The target is a PABC domain-containing protein: MDNNNMPLPIGALASNLANTSPEQQRTMLGENLYPLVEKLEVESAAKVTGILLEMDQTEVLHLLASPEALEAKVAEAIDVLRSVAVGGAAEQLASLNLS

The starting nanobody, numbered sequentially like the target, was: EVQLVESGGGVVQPGGSLRLSCAASGFIFGYNKMYWYRQAAGIERELIASITLLGSTKYVDSVKGRFTISRDNSENTMYLQMNSLRAEDTGLYYCAKAPFVEFGVPGGETGVPDVWGQGTLVTVSS

Here is the predicted structure of the unmutated complex.
């Protein structure tokens, strides 16, 4: 007997979103995205999902329907996270140039 | 301390162009959705453009096709290129940031600015 915790079909998700608040919409989209993102990026799944939820709802629904599109967008989000983690070393050294 | 500093405002004739800059410091710039707002005398600030962490943009109808928002995360700077300026574009232009909210943070507000710059004045007059 299998009746638990499957992501909604995309058509059903879109219908459910039509009468929900923006906060509920974000939660519903995120609950469907998160397990897919986690399969691609375990360590930063919450951050990557948050980045993807900044996109238009139509784009997010496309990602849910297309594993290839999702993988590409997750890679973009990871590149953003990595680029900001590299920030500021030279600037910090200049400010700490105490002898 | 978290700061946003606008620059590039000035006086320009109708049909002219200006490029505004917003320099950010004191936070990790690449995580934040960024906004341009403007305020004409006697009117509430209005959102005119936004750009997401991944570079997706949105504009209010009155500036679509004339204004371009962009960001350079390596320089911690956001820009607004304003072309085909009109007298009604006159006002004080502010950059703003929203906090980044990871998925799963209950009650987190998204899309609500938490830090503002002091503004840069744009005057479009003949």
């Amino acid at each position: 007997m299998d009746n638990n915790n499957m992501p909604l079909p995309i058509g059903a998700l879109a219908s459910n979103l039509a009468n929900t608040s923006p906060e509920q919409q974000r939660t519903m989209l995120g609950e469907n995205l998160y397990p897919l993102v986690e399969k691609l990026e375990v360590e930063s799944a919450a951050k990557v999902t948050g980045i993807l939820l900044e996109m238009d709802q139509t784009e997010v629904l496309h990602l849910l329907a297309s594993p290839e599109a999702l993988e590409a967008k997750v890679a973009e989000a990871i590149d953003v996270l990595r680029s900001v983690a590299v920030g500021g070393a030279a600037e910090q050294l200049a400010s700490l140039n105490l002898s | 301390e978290v700061q946003l500093v606008e620059s590039g405002g000035g006086v320009v004739q109708p049909g002219g162009s200006l490029r505004l800059s917003c320099a950010a410091s004191g936070f990790i710039f690449g995580y934040n959705k960024m906004y341009w707002y403007r305020q004409a005398a006697g009117i509430e600030r209005e959102l005119i453009a936004s750009i997401t962490l991944l570079g997706s943009t949105k504009y209010v109808d009155s500036v679509k096709g004339r204004f371009t928002i962009s960001r350079d995360n390596s320089e911690n700077t956001m820009y607004l290129q304003m072309n085909s300026l009109r007298a009604e574009d006159t006002g004080l232009y502010y950059c703003a940031k929203a906090p980044f909210v990871e998925f799963g943070v209950p009650g987190g507000e998204t899309g609500v600015p938490d830090v503002w710059g002091q503004g840069t004045l744009v005057t479009v007059s003949s």

All structures and binding effects here were computed rather than measured.

Let's talk about G30V/K33S, in the binder's CDR1. Gly30 grazed target Val80 and Val84, and Lys33 grazed target Glu54. The pair left predicted binding about the same, so the starting design remained the template. Val30 stayed peripheral, while Ser33 hydrogen-bonded to target Glu54, perhaps merely replacing a bond to water.

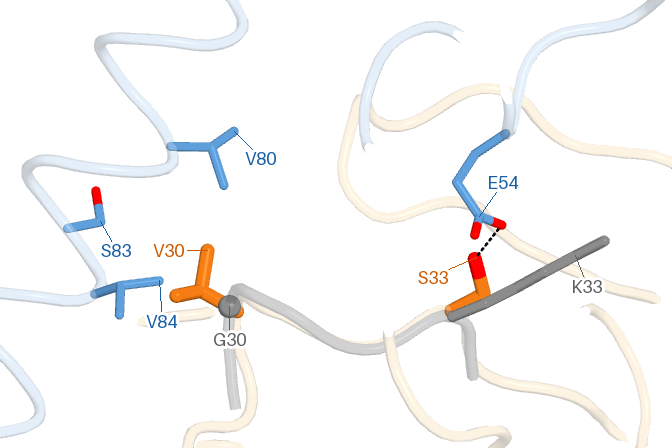
G30V/K33S, with old side chains in gray, new ones in orange, and target Glu54, Val80, Ser83 and Val84 in blue. Throughout, dashed lines are the polar contacts of just the one model drawn; the text follows the consensus of the predictions, so the two can differ.

F103P changed CDR3, where Phe103 lay against target Gly30, Glu31, Tyr34, Thr49 and Leu53 and made a backbone-to-backbone hydrogen bond with Ala46. Due to this mutation, the modelled interaction was undermined, and the template stood. The variant could not be placed reliably, but proline lacks both the aromatic ring and a backbone NH, and either might matter.

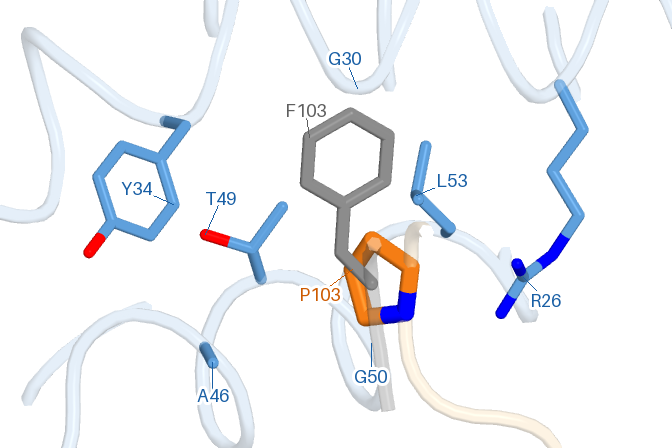
F103P near target Gly30, Tyr34, Ala46 and Thr49.

I28F enlarged a CDR1 residue that rested on target Val84. The way I see it, this was a non-event for predicted binding, and it wasn't kept. Phe28 reached target Gly87 as well, while binder Thr110 left target Arg26. Extra bulk here apparently added little.

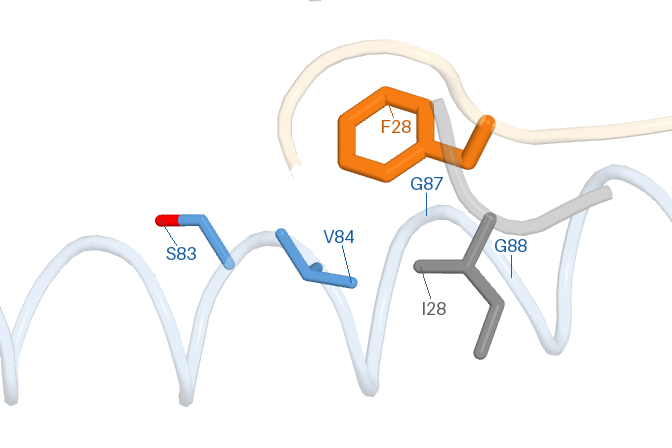
I28F beside target Val84 and Gly87.

L53I altered a CDR2 leucine that touched target Ile51. With this mutation, computed binding came out stronger, and the variant became the template. Ile53 kept that contact, added target Glu54 and Val80, and hydrogen-bonded to Glu54 through its backbone. Branching closer to the main chain may have seated the loop better. Elsewhere, binder Glu109 replaced Thr110 against target Arg26.

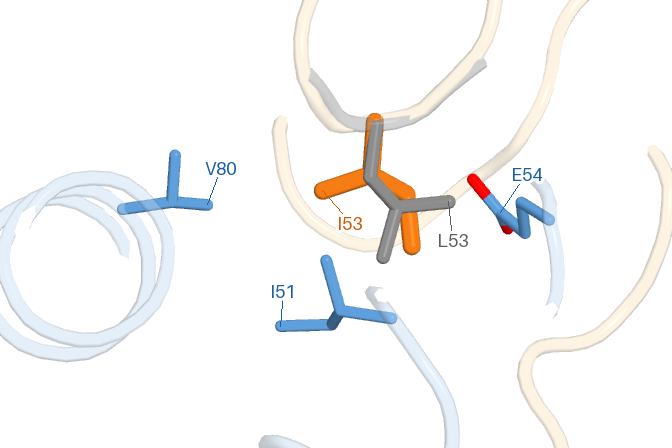
L53I among target Ile51, Glu54 and Val80.

T52I/V101Q changed two loops. Binder Thr52 leaned on target Glu54, and the backbone of binder Val101 hydrogen-bonded to target Arg26. The pair is worth a look, because it improved predicted binding and was carried forward. Ile52 additionally reached target Met55, Gln101 kept the backbone bond, and binder Glu109 left Arg26. Isoleucine against methionine is a plausible hydrophobic gain, but neither mutation was tested alone.

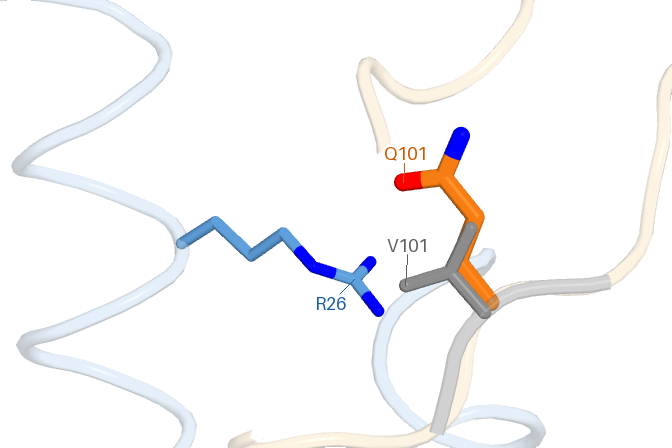
V101Q beside target Arg26.

E102L removed a charge from CDR3, where Glu102 touched target Ala46 and formed a salt bridge with Lys47. Against the target, this form was predicted to perform worse than the template, and it was dropped. Leu102 touched only target Lys47, so losing the charge pairing and the Ala46 contact was the likely cost.

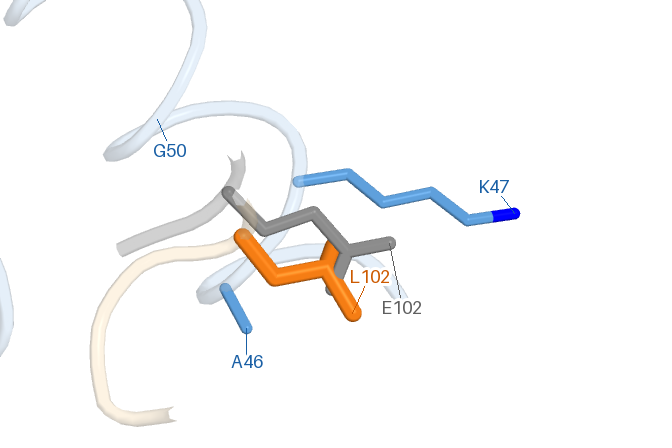
E102L near target Ala46, Lys47 and Gly50.

Let's talk about F103L. In this template, Phe103 held its original contacts plus target Thr27. The mutation hurt predicted binding, so phenylalanine stayed. Leu103 made no lasting contact with the target, suggesting that hydrophobicity alone could not replace a broad, flat ring against these helices.

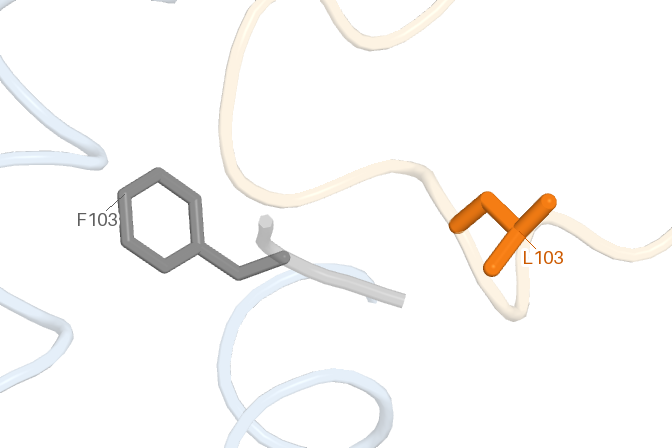
F103L, with the old binder laid onto the new pose and no target residue close enough to draw.

Q101Y replaced the binder glutamine whose backbone bonded to target Arg26. Due to this mutation, the computed interaction was weakened, and Gln101 was retained. Tyr101 lost the bond and only brushed target Arg26 and Gly50. The bulky ring may have nudged the backbone out of position.

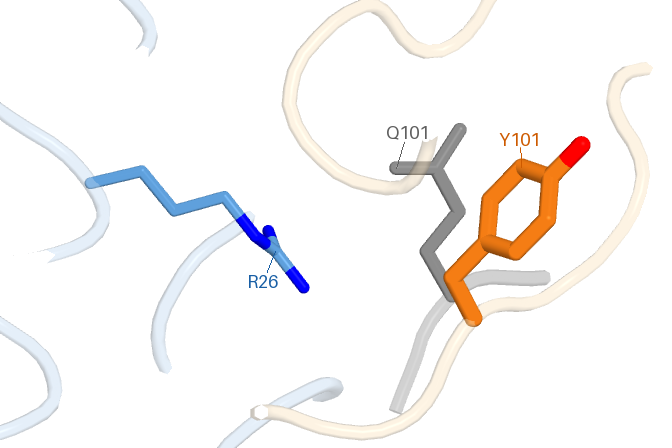
Q101Y beside target Arg26.

E109K reversed the charge of a CDR3 residue that had no stable target contact in the template. As I see it, this made no real difference to predicted binding, and it was set aside. Lys109 found no steady partner either, which probably explains the indifference.

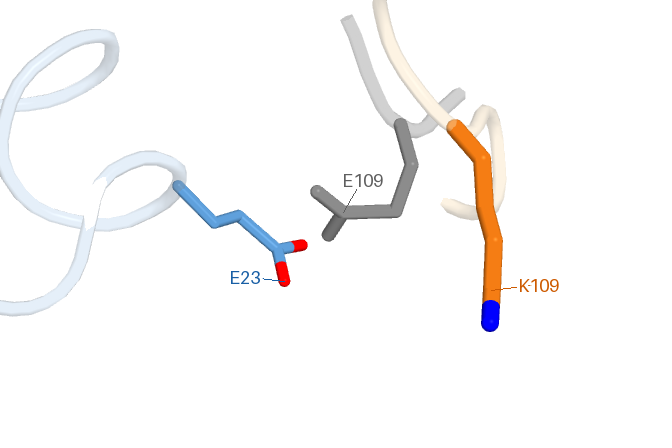
E109K with target Glu23.

F100L trimmed a CDR3 side chain lying on target Lys47, Gly50 and Ile51. With this mutation, modelled binding came out far stronger, giving a new template. Leu100 touched the same residues, and binder Ile53 lost target Val80, so the contacts don't explain the gain. Perhaps leucine fitted against the helix with less strain.

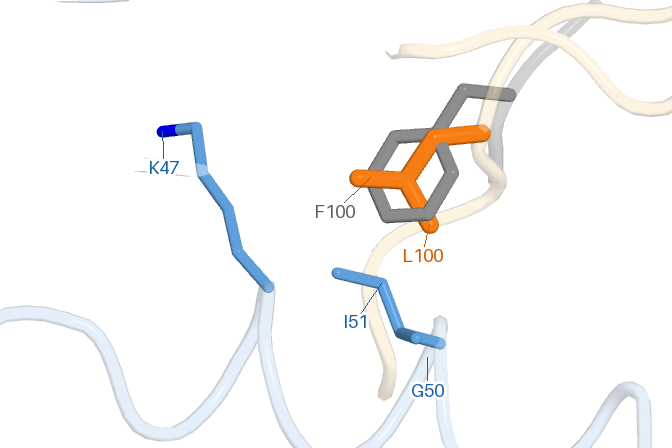
F100L against target Lys47, Gly50 and Ile51.

L100H/F103H replaced both that leucine and the binder ring covering the patch around target Gly30 and Tyr34. Against the target, this form performed far worse in the predictions, and the template stood. His100 had no stable contact. His103 gained hydrogen bonds to target Glu31 and the Gly30 backbone, but lost Thr27 and Leu53. Polar bonds apparently couldn't repay the lost nonpolar packing, though the blame can't be divided between the mutations.

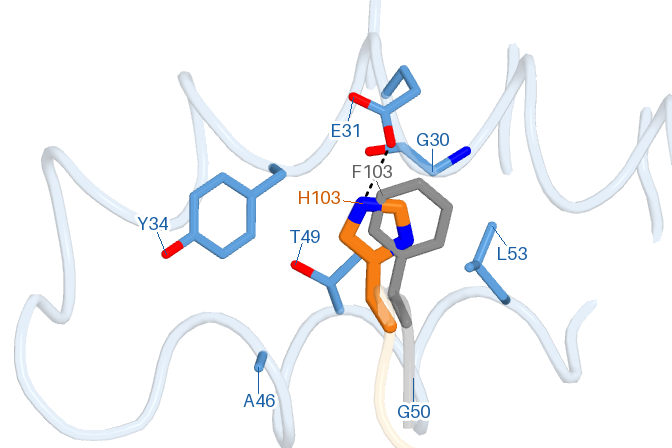
F103H among target Gly30, Glu31, Tyr34 and Thr49.

Y31H changed a CDR1 tyrosine resting on target Leu81 and Val84. The variant was predicted to bind better than the template, and replaced it. His31 still touched target Leu81 and hydrogen-bonded to the backbones of Val80 and Leu81. Binder Ile53 regained target Val80, while binder Glu102 lost its salt bridge. A smaller side chain may suit this helix end, possibly helped by the new bonds.

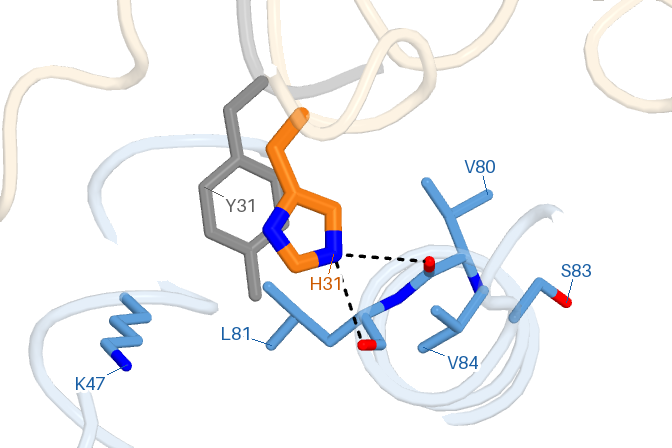
Y31H near target Val80, Leu81 and Val84.

Let's talk about I28T/H31L. Binder Ile28 by now had no steady contact, while His31 made those backbone bonds. The pair left predicted binding essentially unchanged and wasn't adopted. Both new residues touched target Val84, and Leu31 kept target Leu81 without the hydrogen bonds. Added packing may have made up for them.

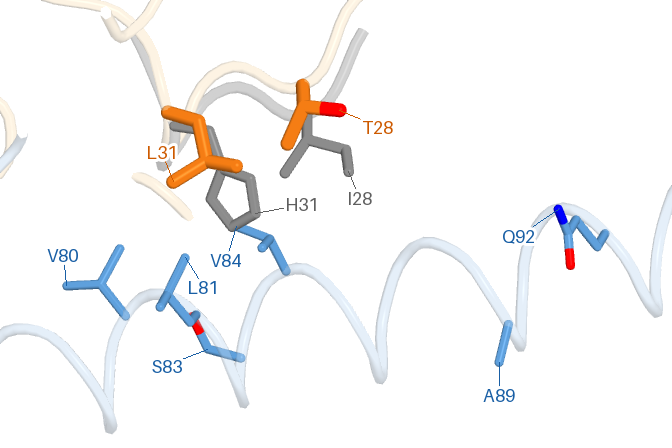
I28T/H31L near target Val80, Leu81 and Val84.

H31R/F103N replaced the binder histidine at target Leu81 and the ring at target Tyr34. Due to these mutations, the modelled interaction was severely undermined, and neither was kept. Arg31 touched target Leu81 and Val84 without the backbone bonds. Asn103 retained its bond to target Ala46 but lost Thr27, Glu31 and Leu53. That smaller footprint is a likely culprit, although arginine may have contributed.

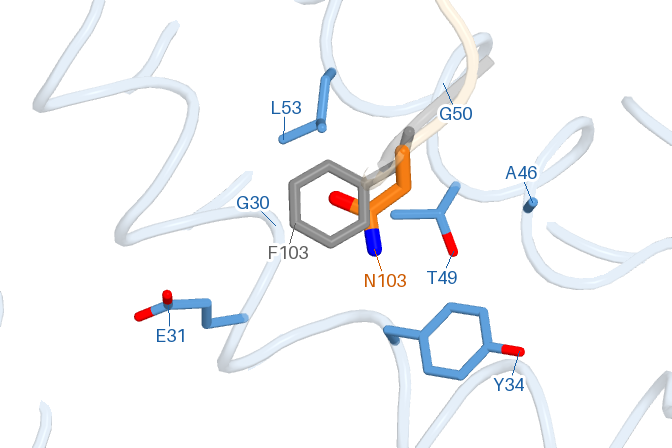
F103N near target Gly30, Tyr34, Ala46 and Thr49.

I28T/L100S altered the binder's unengaged Ile28 and its leucine on target Lys47, Gly50 and Ile51. The way I see it, this was a large loss for predicted binding, so the template held. Thr28 only skimmed target Ala85. Ser100 traded its packing for a hydrogen bond to target Lys47, and binder Gln101 lost its bond to target Arg26. I suspect the serine, since I28T was tolerated in another pairing, but it wasn't isolated.

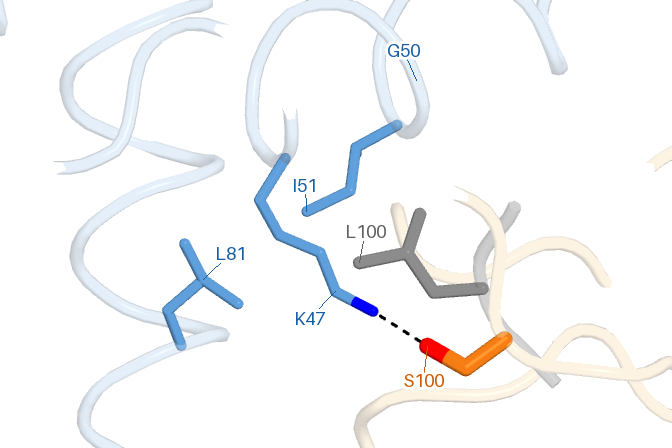
L100S near target Lys47, Gly50 and Ile51.

F103L came up again on the updated template, where Phe103 still covered the same target patch. With leucine, computed binding came out weaker, and the template was unchanged. This time Leu103 touched target Gly30, Tyr34 and Thr49, but missed Thr27, Glu31, Leu53 and the Ala46 bond. It seemed too small to span the site.

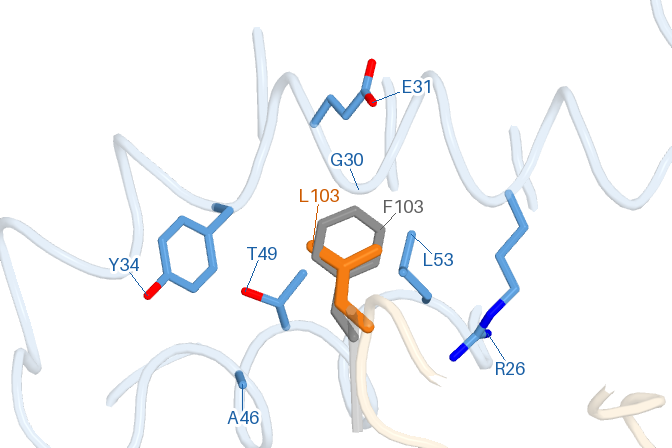
F103L among target Gly30, Tyr34, Thr49 and Leu53.

L54I shifted the branch of a CDR2 leucine that touched target Ile51, Glu76 and Ala77. It is worth a look, because it impaired predicted binding, and Leu54 stayed. Ile54 exchanged target Glu76 for Met55 and Lys73, the binder shifted, and its His31 lost the bond to target Val80. The new shape probably disturbed the wider fit.

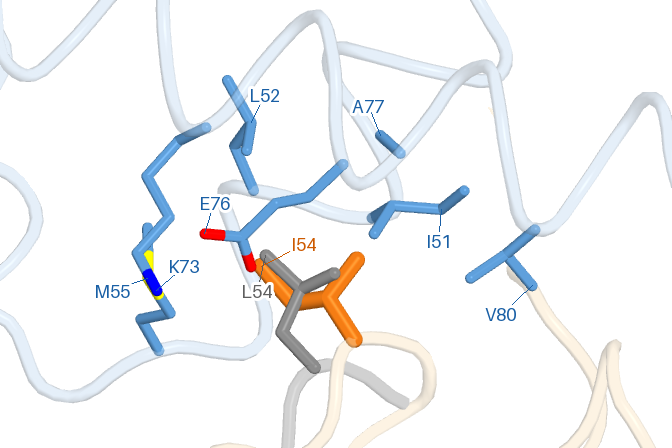
L54I among target Ile51, Met55, Lys73, Glu76 and Ala77.

The best design carried Y31H/T52I/L53I/F100L/V101Q and was predicted to bind far better than the start, with a confidently modelled interface: EVQLVESGGGVVQPGGSLRLSCAASGFIFGHNKMYWYRQAAGIERELIASIIILGSTKYVDSVKGRFTISRDNSENTMYLQMNSLRAEDTGLYYCAKAPLQEFGVPGGETGVPDVWGQGTLVTVSS

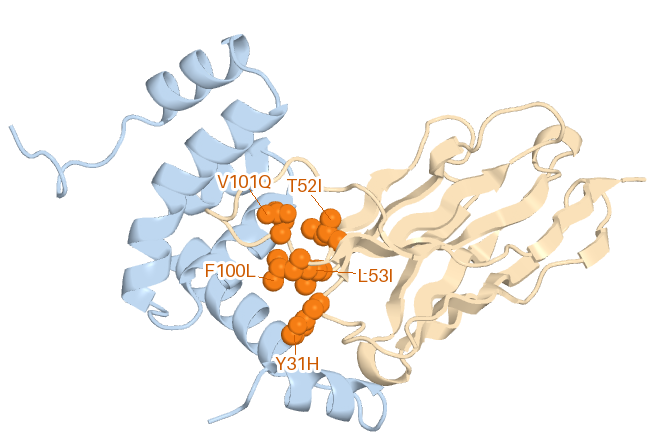
The final complex, with the target in pale blue, the binder in pale orange, and side chains that differ from the start as orange spheres.

So what does this target want from a binder? In CDR3, the predictions favor a compact hydrophobic Leu100 against target Lys47, Gly50 and Ile51, and a broad aromatic Phe103 across the patch around target Gly30, Tyr34 and Thr49. Between them, they favor a residue such as Gln101 that preserves the backbone bond to target Arg26, and an acidic Glu102 beside target Lys47, although that salt bridge came and went.

In CDR2, they favor precisely shaped aliphatic residues, Ile52, Ile53 and Leu54, around target Ile51, Glu54 and Met55. Binder Lys58 paired with target Asp56 but was never varied. In CDR1, they prefer histidine to tyrosine at position 31, while binder positions 28, 30, 33 and 109 seemed tolerant of what was tried. They argue against small or polar replacements at 100 and 103, leucine or proline at 103, tyrosine at 101, leucine at 102 and isoleucine at 54.